# Side-chain swaps in a minibinder against tyrosine–tRNA ligase

The target was tyrosine–tRNA ligase from Triticinae.

Target sequence: GRSSMAAWMGVEERAETLRSTAEELVGEDELLPLLHGNPSPVCLDSFEPSVSGRVNIWQGVGKVINVNKMVRAGCRVKMLIADQRTGLDSSEIRAAGRHAIEVWKALGMSSDGVEFLWCSEETSRRAHEYWPLVMGISRNHRVGWLASLHADPENVKCNQLLEPIMKCADILFLEADICQMGVDRREVSMMARGYCTHIGSENKPIFLLHRILYSFS

Starting binder sequence: MIKITIEDEEEYELFEDLFNSPEFLEIIKRYKKVELVPSDDGNSMSLLFYNEDGDIELEITINKFKKR

Every structure and every effect on binding reported here came from computation, not experiment.

## 1. Asp8→Thr

The thing to know about Asp8→Thr is that it strengthened the predicted interaction with the target. Asp8, in a binder loop, had hydrogen-bonded to target Ser215, whereas the neutral threonine made no lasting contact. Elsewhere, binder Arg30 gained a hydrogen bond to the backbone of target Ala106. That bond may have helped, but the local contacts did not explain the gain. This mutant became the parent sequence, the best design so far and the basis for further swaps.

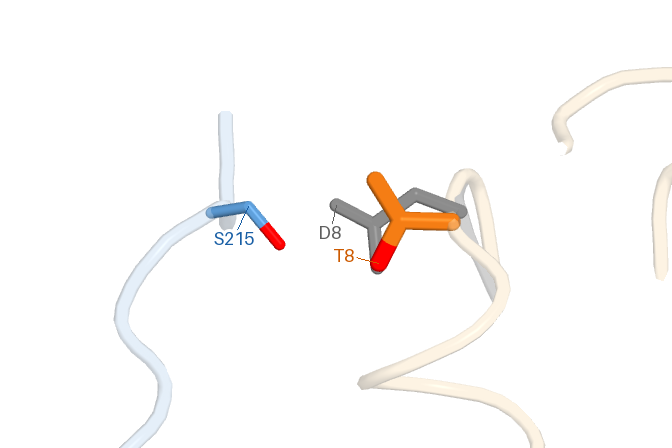
Asp8→Thr beside target Ser215, with the old side chain in gray, the new one in orange and the target in blue. Dashes in these pictures mark polar contacts in a single prediction; the text follows the consensus of the predictions, so the two can differ.

## 2. Glu11→Gln

According to the prediction, Glu11→Gln made the binder far worse at holding the target. Glu11, in the binder's first helix, had formed a salt bridge with target Arg54 and rested against Leu213. The mutant could not be placed on the target with confidence. Glutamine has nearly the shape of glutamate but lacks its charge, which suggested that the charge mattered. The swap was dropped.

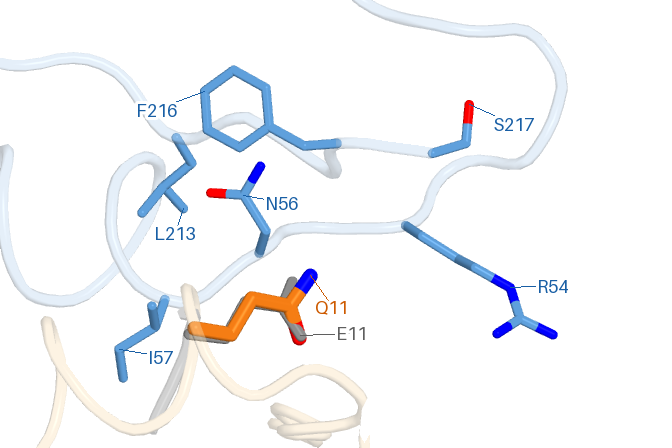
Glu11→Gln among target residues including Arg54, Ile57 and Leu213.

## 3. Leu18→Val

The modelled interaction of the Leu18→Val mutant lost much of the parent sequence's strength. Leu18 had reached from the first helix to Val61, Gly62 and Ile65, a nonpolar patch on a target helix. No reliable binding arrangement emerged with valine. Being shorter and less suited to a helix, it probably could not fill the space beside the target's glycine. Leucine stayed.

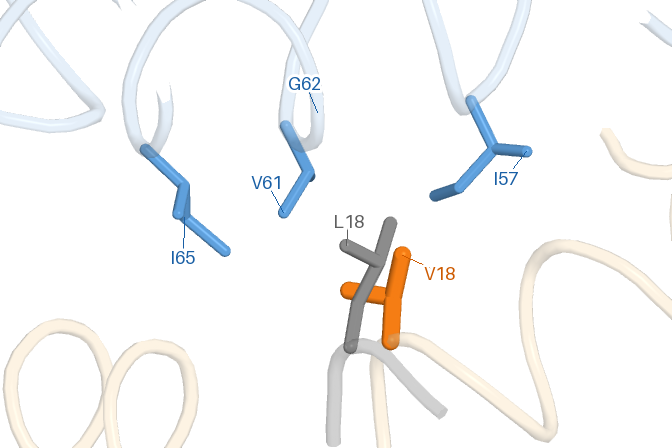
Leu18→Val with target Ile57, Val61, Gly62 and Ile65.

## 4. Ile4→Thr

The bottom line on Ile4→Thr was much poorer predicted binding. Ile4, on the binder's first strand, had lain against target Ile57, and the mutant's position on the target was left uncertain. Threonine keeps isoleucine's branching but is smaller and carries a hydroxyl group, which was probably costly to bury against a hydrocarbon side chain. The parent sequence was unchanged.

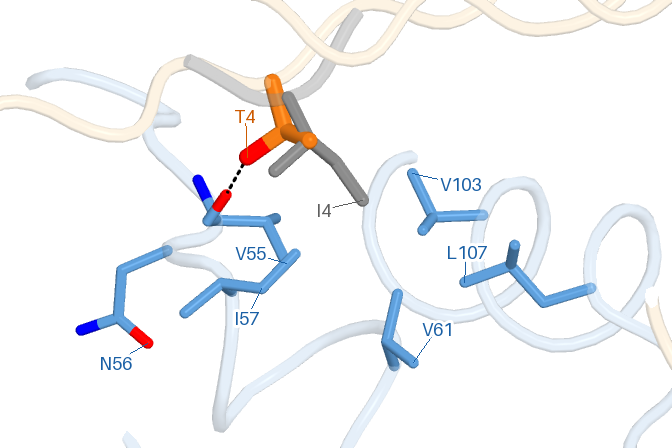
Ile4→Thr near target residues including Val55, Ile57, Val103 and Leu107.

## 5. Ile27→Lys

The main point about Ile27→Lys is that it greatly weakened the computed interaction. Ile27, in the binder's second helix, had touched target Leu107. Lysine met Ala106 and Gly108 instead, and the binder shifted on the target.

In the new position, binder Ile4, Glu11 and Leu14 picked up contacts with target Leu107, Ile57 and Val61, respectively. However, binder Thr5 lost its backbone hydrogen bond with target Arg54, binder Ile6 left target Ile57, and binder Glu10 lost its bond to the backbone of target Tyr214. A charged side chain apparently suited the surface around Leu107 poorly, and the swap was not kept.

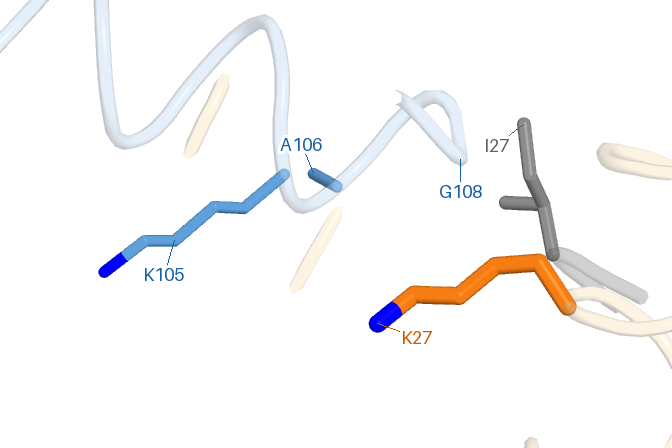
Ile27→Lys with target Lys105, Ala106 and Gly108, the old binder overlaid on the new pose.

## 6. Phe19→Tyr

By the prediction, Phe19→Tyr made the binder better at holding the target. Neither ring at this first-helix position made a persistent contact with the target, so the contacts offered no explanation. The added hydroxyl may have acted indirectly, through the binder's own fold or surface. The mutant, carrying both Thr8 and Tyr19, became the parent sequence.

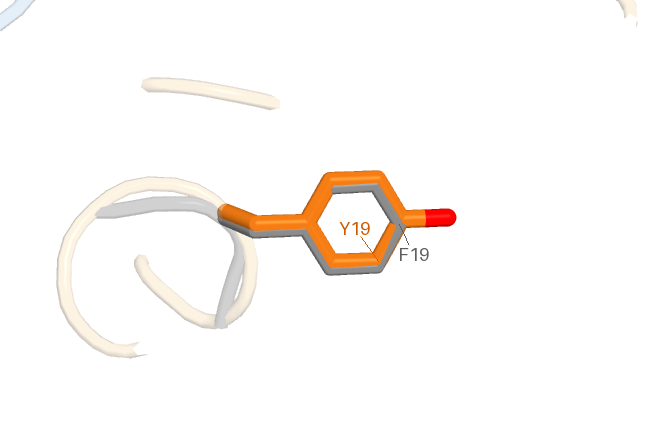
Phe19→Tyr, with no target residue near enough to be drawn.

## 7. Glu11→Lys

The predicted interaction of the Glu11→Lys mutant fell far below that of the parent sequence. In this parent, Glu11 leaned on target Leu213 but no longer showed a steady salt bridge to Arg54. With lysine, no trustworthy complex was obtained. Reversing the charge in the neighbourhood of the target's arginine may have introduced repulsion. Glutamate was retained.

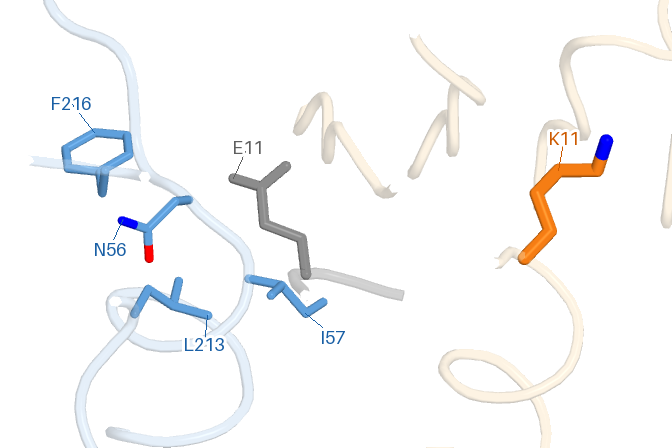
Glu11→Lys overlaid on the earlier design's pose, with target Asn56, Ile57, Leu213 and Phe216.

## 8. Glu11→Gln alongside Tyr19

The net result of Glu11→Gln, now in the presence of Tyr19, was poorer predicted binding. This time the complex could be modelled, and glutamine rested on target Leu213 just as glutamate had. The direct contacts therefore did not account for the loss. A longer-range attraction between the carboxylate and the target's positive charges would fit both glutamine mutants and the lysine mutant. The swap was again set aside.

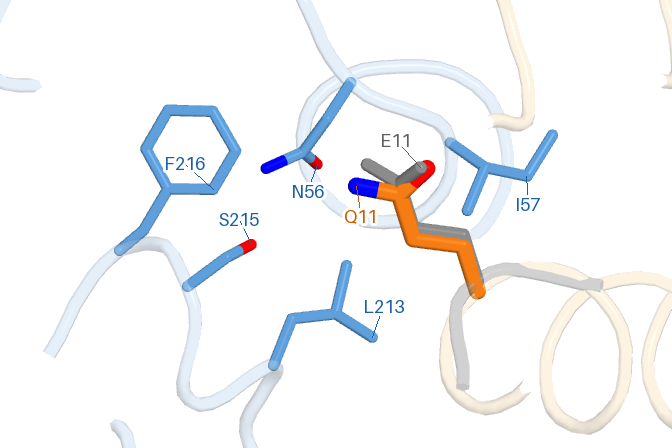
Glu11→Gln with target Asn56, Ile57, Leu213, Ser215 and Phe216.

## 9. Leu14→Tyr

The thing to note about Leu14→Tyr is that it sharply weakened the modelled interaction. Leu14, in the first helix, had nestled among target Ile57, Trp58, Arg211 and Leu213, and tyrosine touched the same residues.

The differences lay elsewhere. Binder Leu18 exchanged target Gly62 for Ile57, binder Glu10 lost its hydrogen bond to the backbone of target Ser215, and target Leu107 met binder Arg30 in place of Ile27. A new salt bridge from binder Glu23 to target Lys69 did not compensate. The larger ring seemed to fit only by disturbing the rest of the interface, and Leu14 remained.

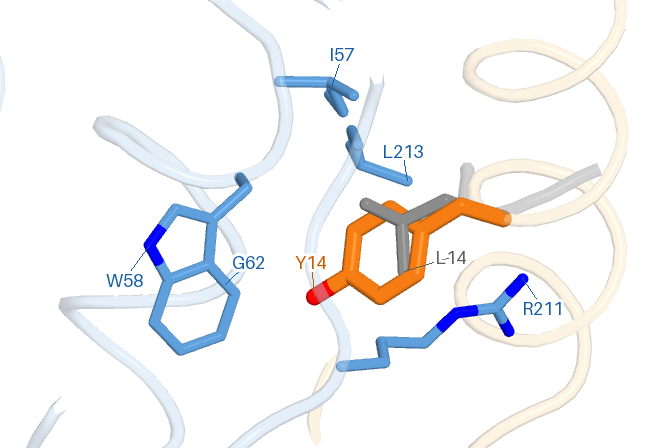
Leu14→Tyr with target Ile57, Trp58, Gly62, Arg211 and Leu213.

## 10. Glu11→Phe

According to the calculation, Glu11→Phe left the binder much less able to hold the target. Glutamate's contact with target Leu213 might have suggested room for a nonpolar group, yet the mutant had no well-defined placement. Phenylalanine is bulky and rigid and, like glutamine and lysine, removed the negative charge, which was the simplest common explanation. The parent sequence stood.

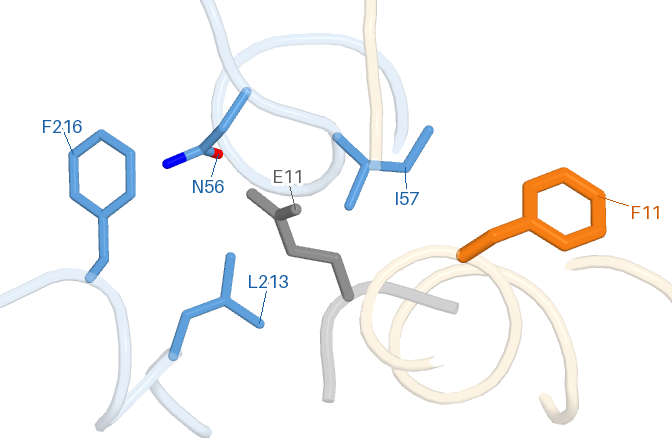
Glu11→Phe overlaid on the earlier design's pose, with target Asn56, Ile57, Leu213 and Phe216.

## 11. Leu18→Glu

The interaction computed for the Leu18→Glu mutant was far weaker than that of the parent sequence. Leucine had covered target Val61, Gly62 and Ile65, whereas glutamate gave no dependable model of the complex. A carboxylate on this patch would probably have had to shed its water without gaining a charged partner. The swap was discarded.

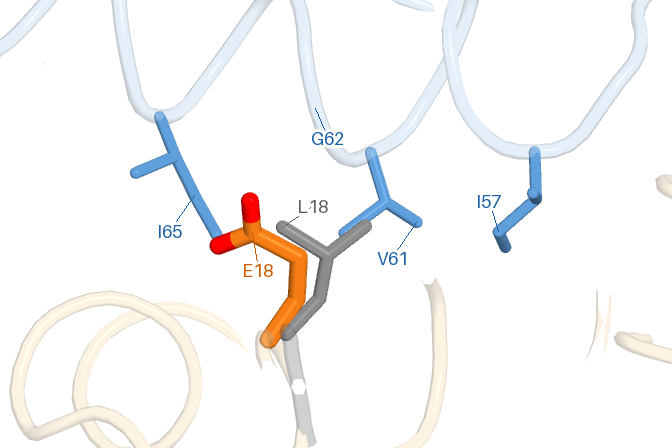
Leu18→Glu with target Ile57, Val61, Gly62 and Ile65.

## 12. Leu18→Ile

The bottom line on Leu18→Ile was a large drop in predicted binding. Isoleucine kept the contact with target Val61 but missed Gly62 and Ile65, and binder Ile2 lost touch with target Glu102. Because leucine and isoleucine are isomers, the result pointed to shape. Isoleucine, like valine, branches next to the backbone, while leucine's more distant fork apparently spanned the whole patch. Leu18 was kept.

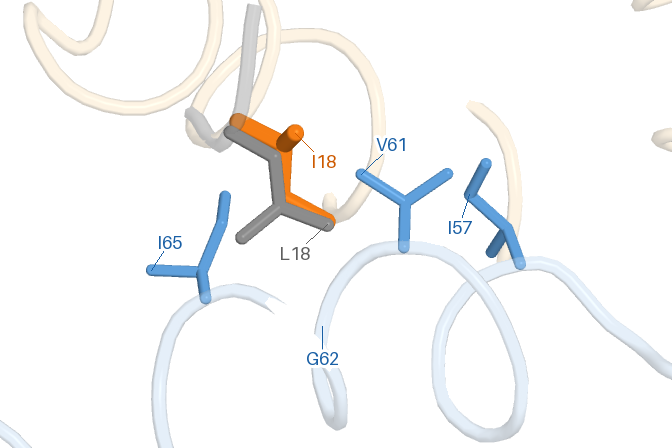
Leu18→Ile with target Ile57, Val61, Gly62 and Ile65.

## 13. Ile27→Phe

The essential point about Ile27→Phe is that it severely weakened the predicted interaction. The ring kept the contact with target Leu107 and also reached Val61, while binder Glu7 and Glu23 gained salt bridges to target Arg54 and Lys69, respectively. Against this, binder Ile6 and Leu14 came away from target Ile57, and binder Ile2 from target Glu102. The extra bulk may have loosened packing that was worth more than the new contacts. Isoleucine stayed.

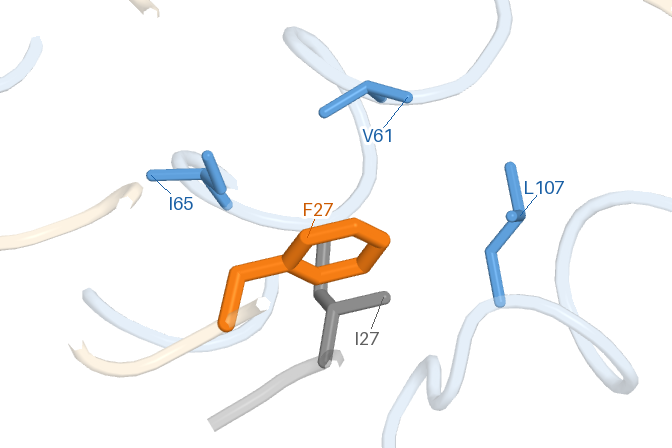
Ile27→Phe with target Val61, Ile65 and Leu107.

## 14. Glu23→Asp

According to the prediction, Glu23→Asp made the binder neither clearly better nor worse at holding the target. Glu23, in the second helix, had lain along target Ile65 and Lys69 and formed a salt bridge with Arg72. The shorter aspartate still touched Ile65 and paired with both Lys69 and Arg72. These flexible basic side chains seemed able to accommodate either acid. With no clear gain, the swap was not carried forward.

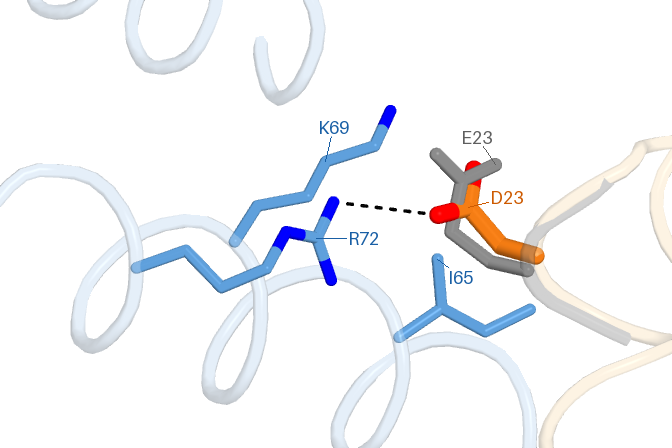
Glu23→Asp with target Ile65, Lys69 and Arg72.

## 15. Ile60→Phe

The modelled interaction of the Ile60→Phe mutant kept roughly the strength of the parent sequence. Ile60, on the binder's fourth strand, had only grazed target Ile57 and Val61. Phenylalanine settled against both, but binder Ile6 lost its own contact with Ile57. The gain and loss in nonpolar packing may have cancelled, and the parent sequence was retained.

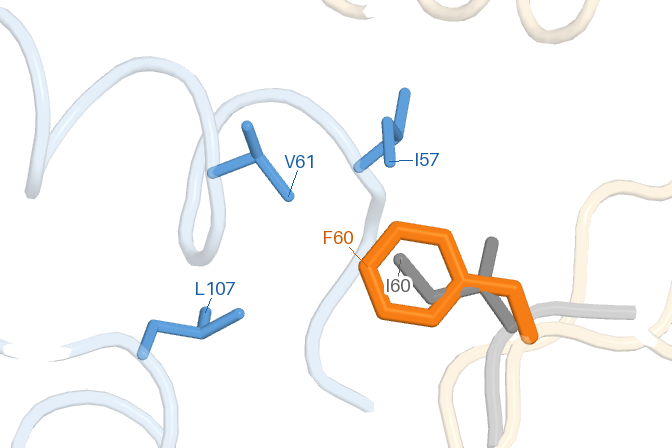
Ile60→Phe with target Ile57, Val61 and Leu107.

## 16. Phe15→Ile

The upshot of Phe15→Ile was much poorer computed binding. Phe15, in the first helix, had pressed against target Ile57, and the mutant could not be positioned reliably. Isoleucine is also nonpolar, so the ring's reach and flat face probably mattered, either for meeting the target or for supporting the binder's fold. Phenylalanine remained.

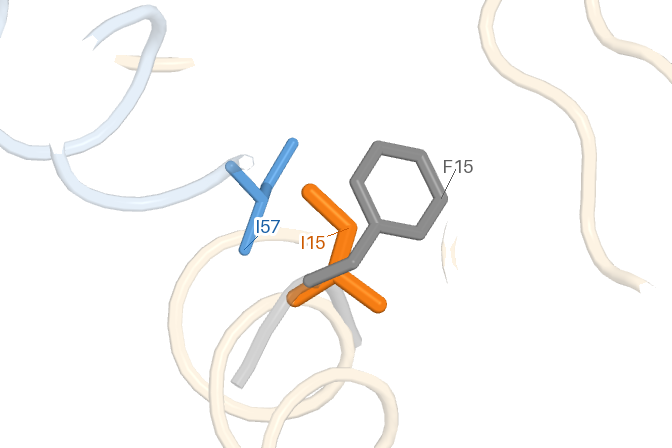
Phe15→Ile beside target Ile57.

## 17. Thr5→Ile

The thing to know about Thr5→Ile is that it left the predicted interaction essentially alone. Thr5, on the first strand, had merely brushed target Arg54 in the parent sequence, and isoleucine made no consistent contact. Nearby, binder Glu7 gained a salt bridge to that arginine. The side chain at position 5 appeared to contribute little, and the swap was not adopted.

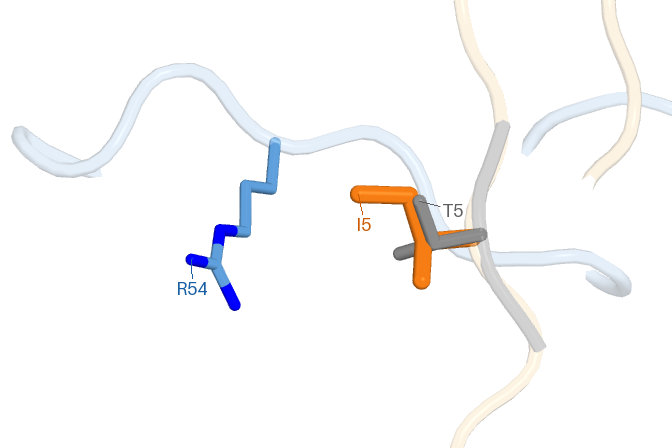
Thr5→Ile beside target Arg54.

## 18. Ile4→Thr alongside Tyr19

By the prediction, Ile4→Thr made the Tyr19-bearing binder far worse at holding the target. Ile4 had still rested on target Ile57 in this parent sequence, and threonine again left the binding arrangement unresolved. Whatever Tyr19 contributed, it did not seem to remove the need for a fully nonpolar side chain here. The swap was dropped.

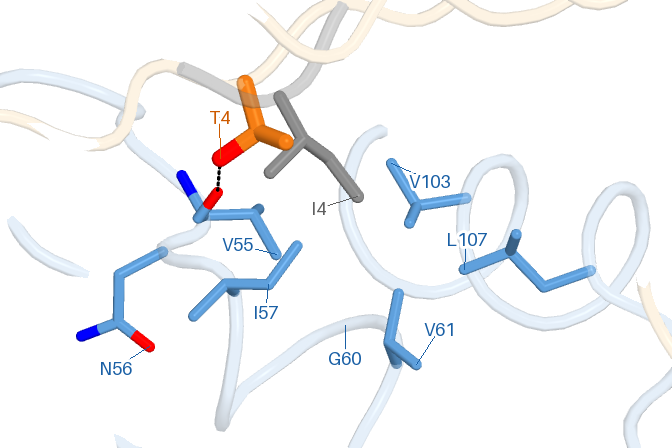
Ile4→Thr near target residues including Val55, Ile57, Val61 and Leu107.

## The resulting design

The best design was mutant 6, which combined Asp8→Thr and Phe19→Tyr. It was predicted to bind far better than the starting sequence, and its interface was modelled with confidence, although neither new side chain touched the target steadily.

Final binder sequence: MIKITIETEEEYELFEDLYNSPEFLEIIKRYKKVELVPSDDGNSMSLLFYNEDGDIELEITINKFKKR

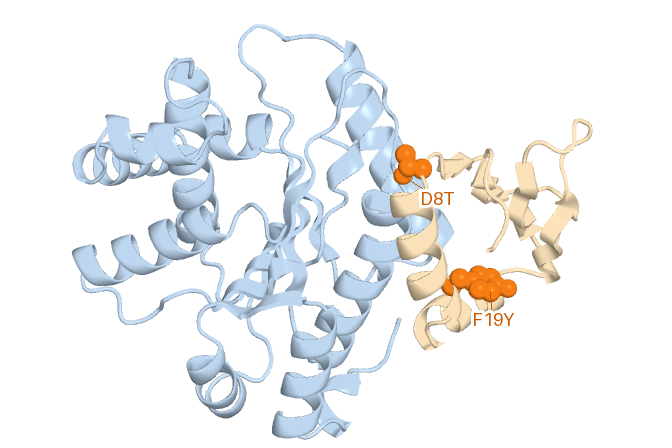
The whole final complex, with the target in pale blue, the binder in pale orange, and the side chains from Asp8→Thr and Phe19→Tyr as orange spheres.

## What this target wants from a binder

The predictions favored a closely fitted nonpolar face over target Ile57, Trp58, Val61, Gly62, Ile65, Leu107 and Leu213. On the binder, that meant isoleucine at positions 4 and 27, leucine at 14 and 18, and phenylalanine at 15. Binder Ile2, Ile6, Phe24 and Leu58 added further packing but were never varied.

Around that face, the predictions favored acidic side chains. Glutamate outperformed every alternative tried at binder position 11, and either acid served at 23, opposite target Lys69 and Arg72. Other polar links were modelled but untested: binder Glu10 bonded to target Tyr214 and Ser215, binder Asp17 paired with target Arg211, and binder Arg30 and Tyr31 bonded to the target backbone at Lys105 and Ala106. Threonine at 8 and tyrosine at 19 were preferred for reasons the contacts left open, while positions 5 and 60 tolerated the swaps tried.

The changes to avoid, as predicted, were polar or charged groups at binder positions 4, 18 and 27, aromatic bulk at 14 and 27, branching next to the backbone at 15 and 18, and loss of the negative charge at 11. Extra salt bridges elsewhere did not rescue predicted binding when the nonpolar fit was disturbed.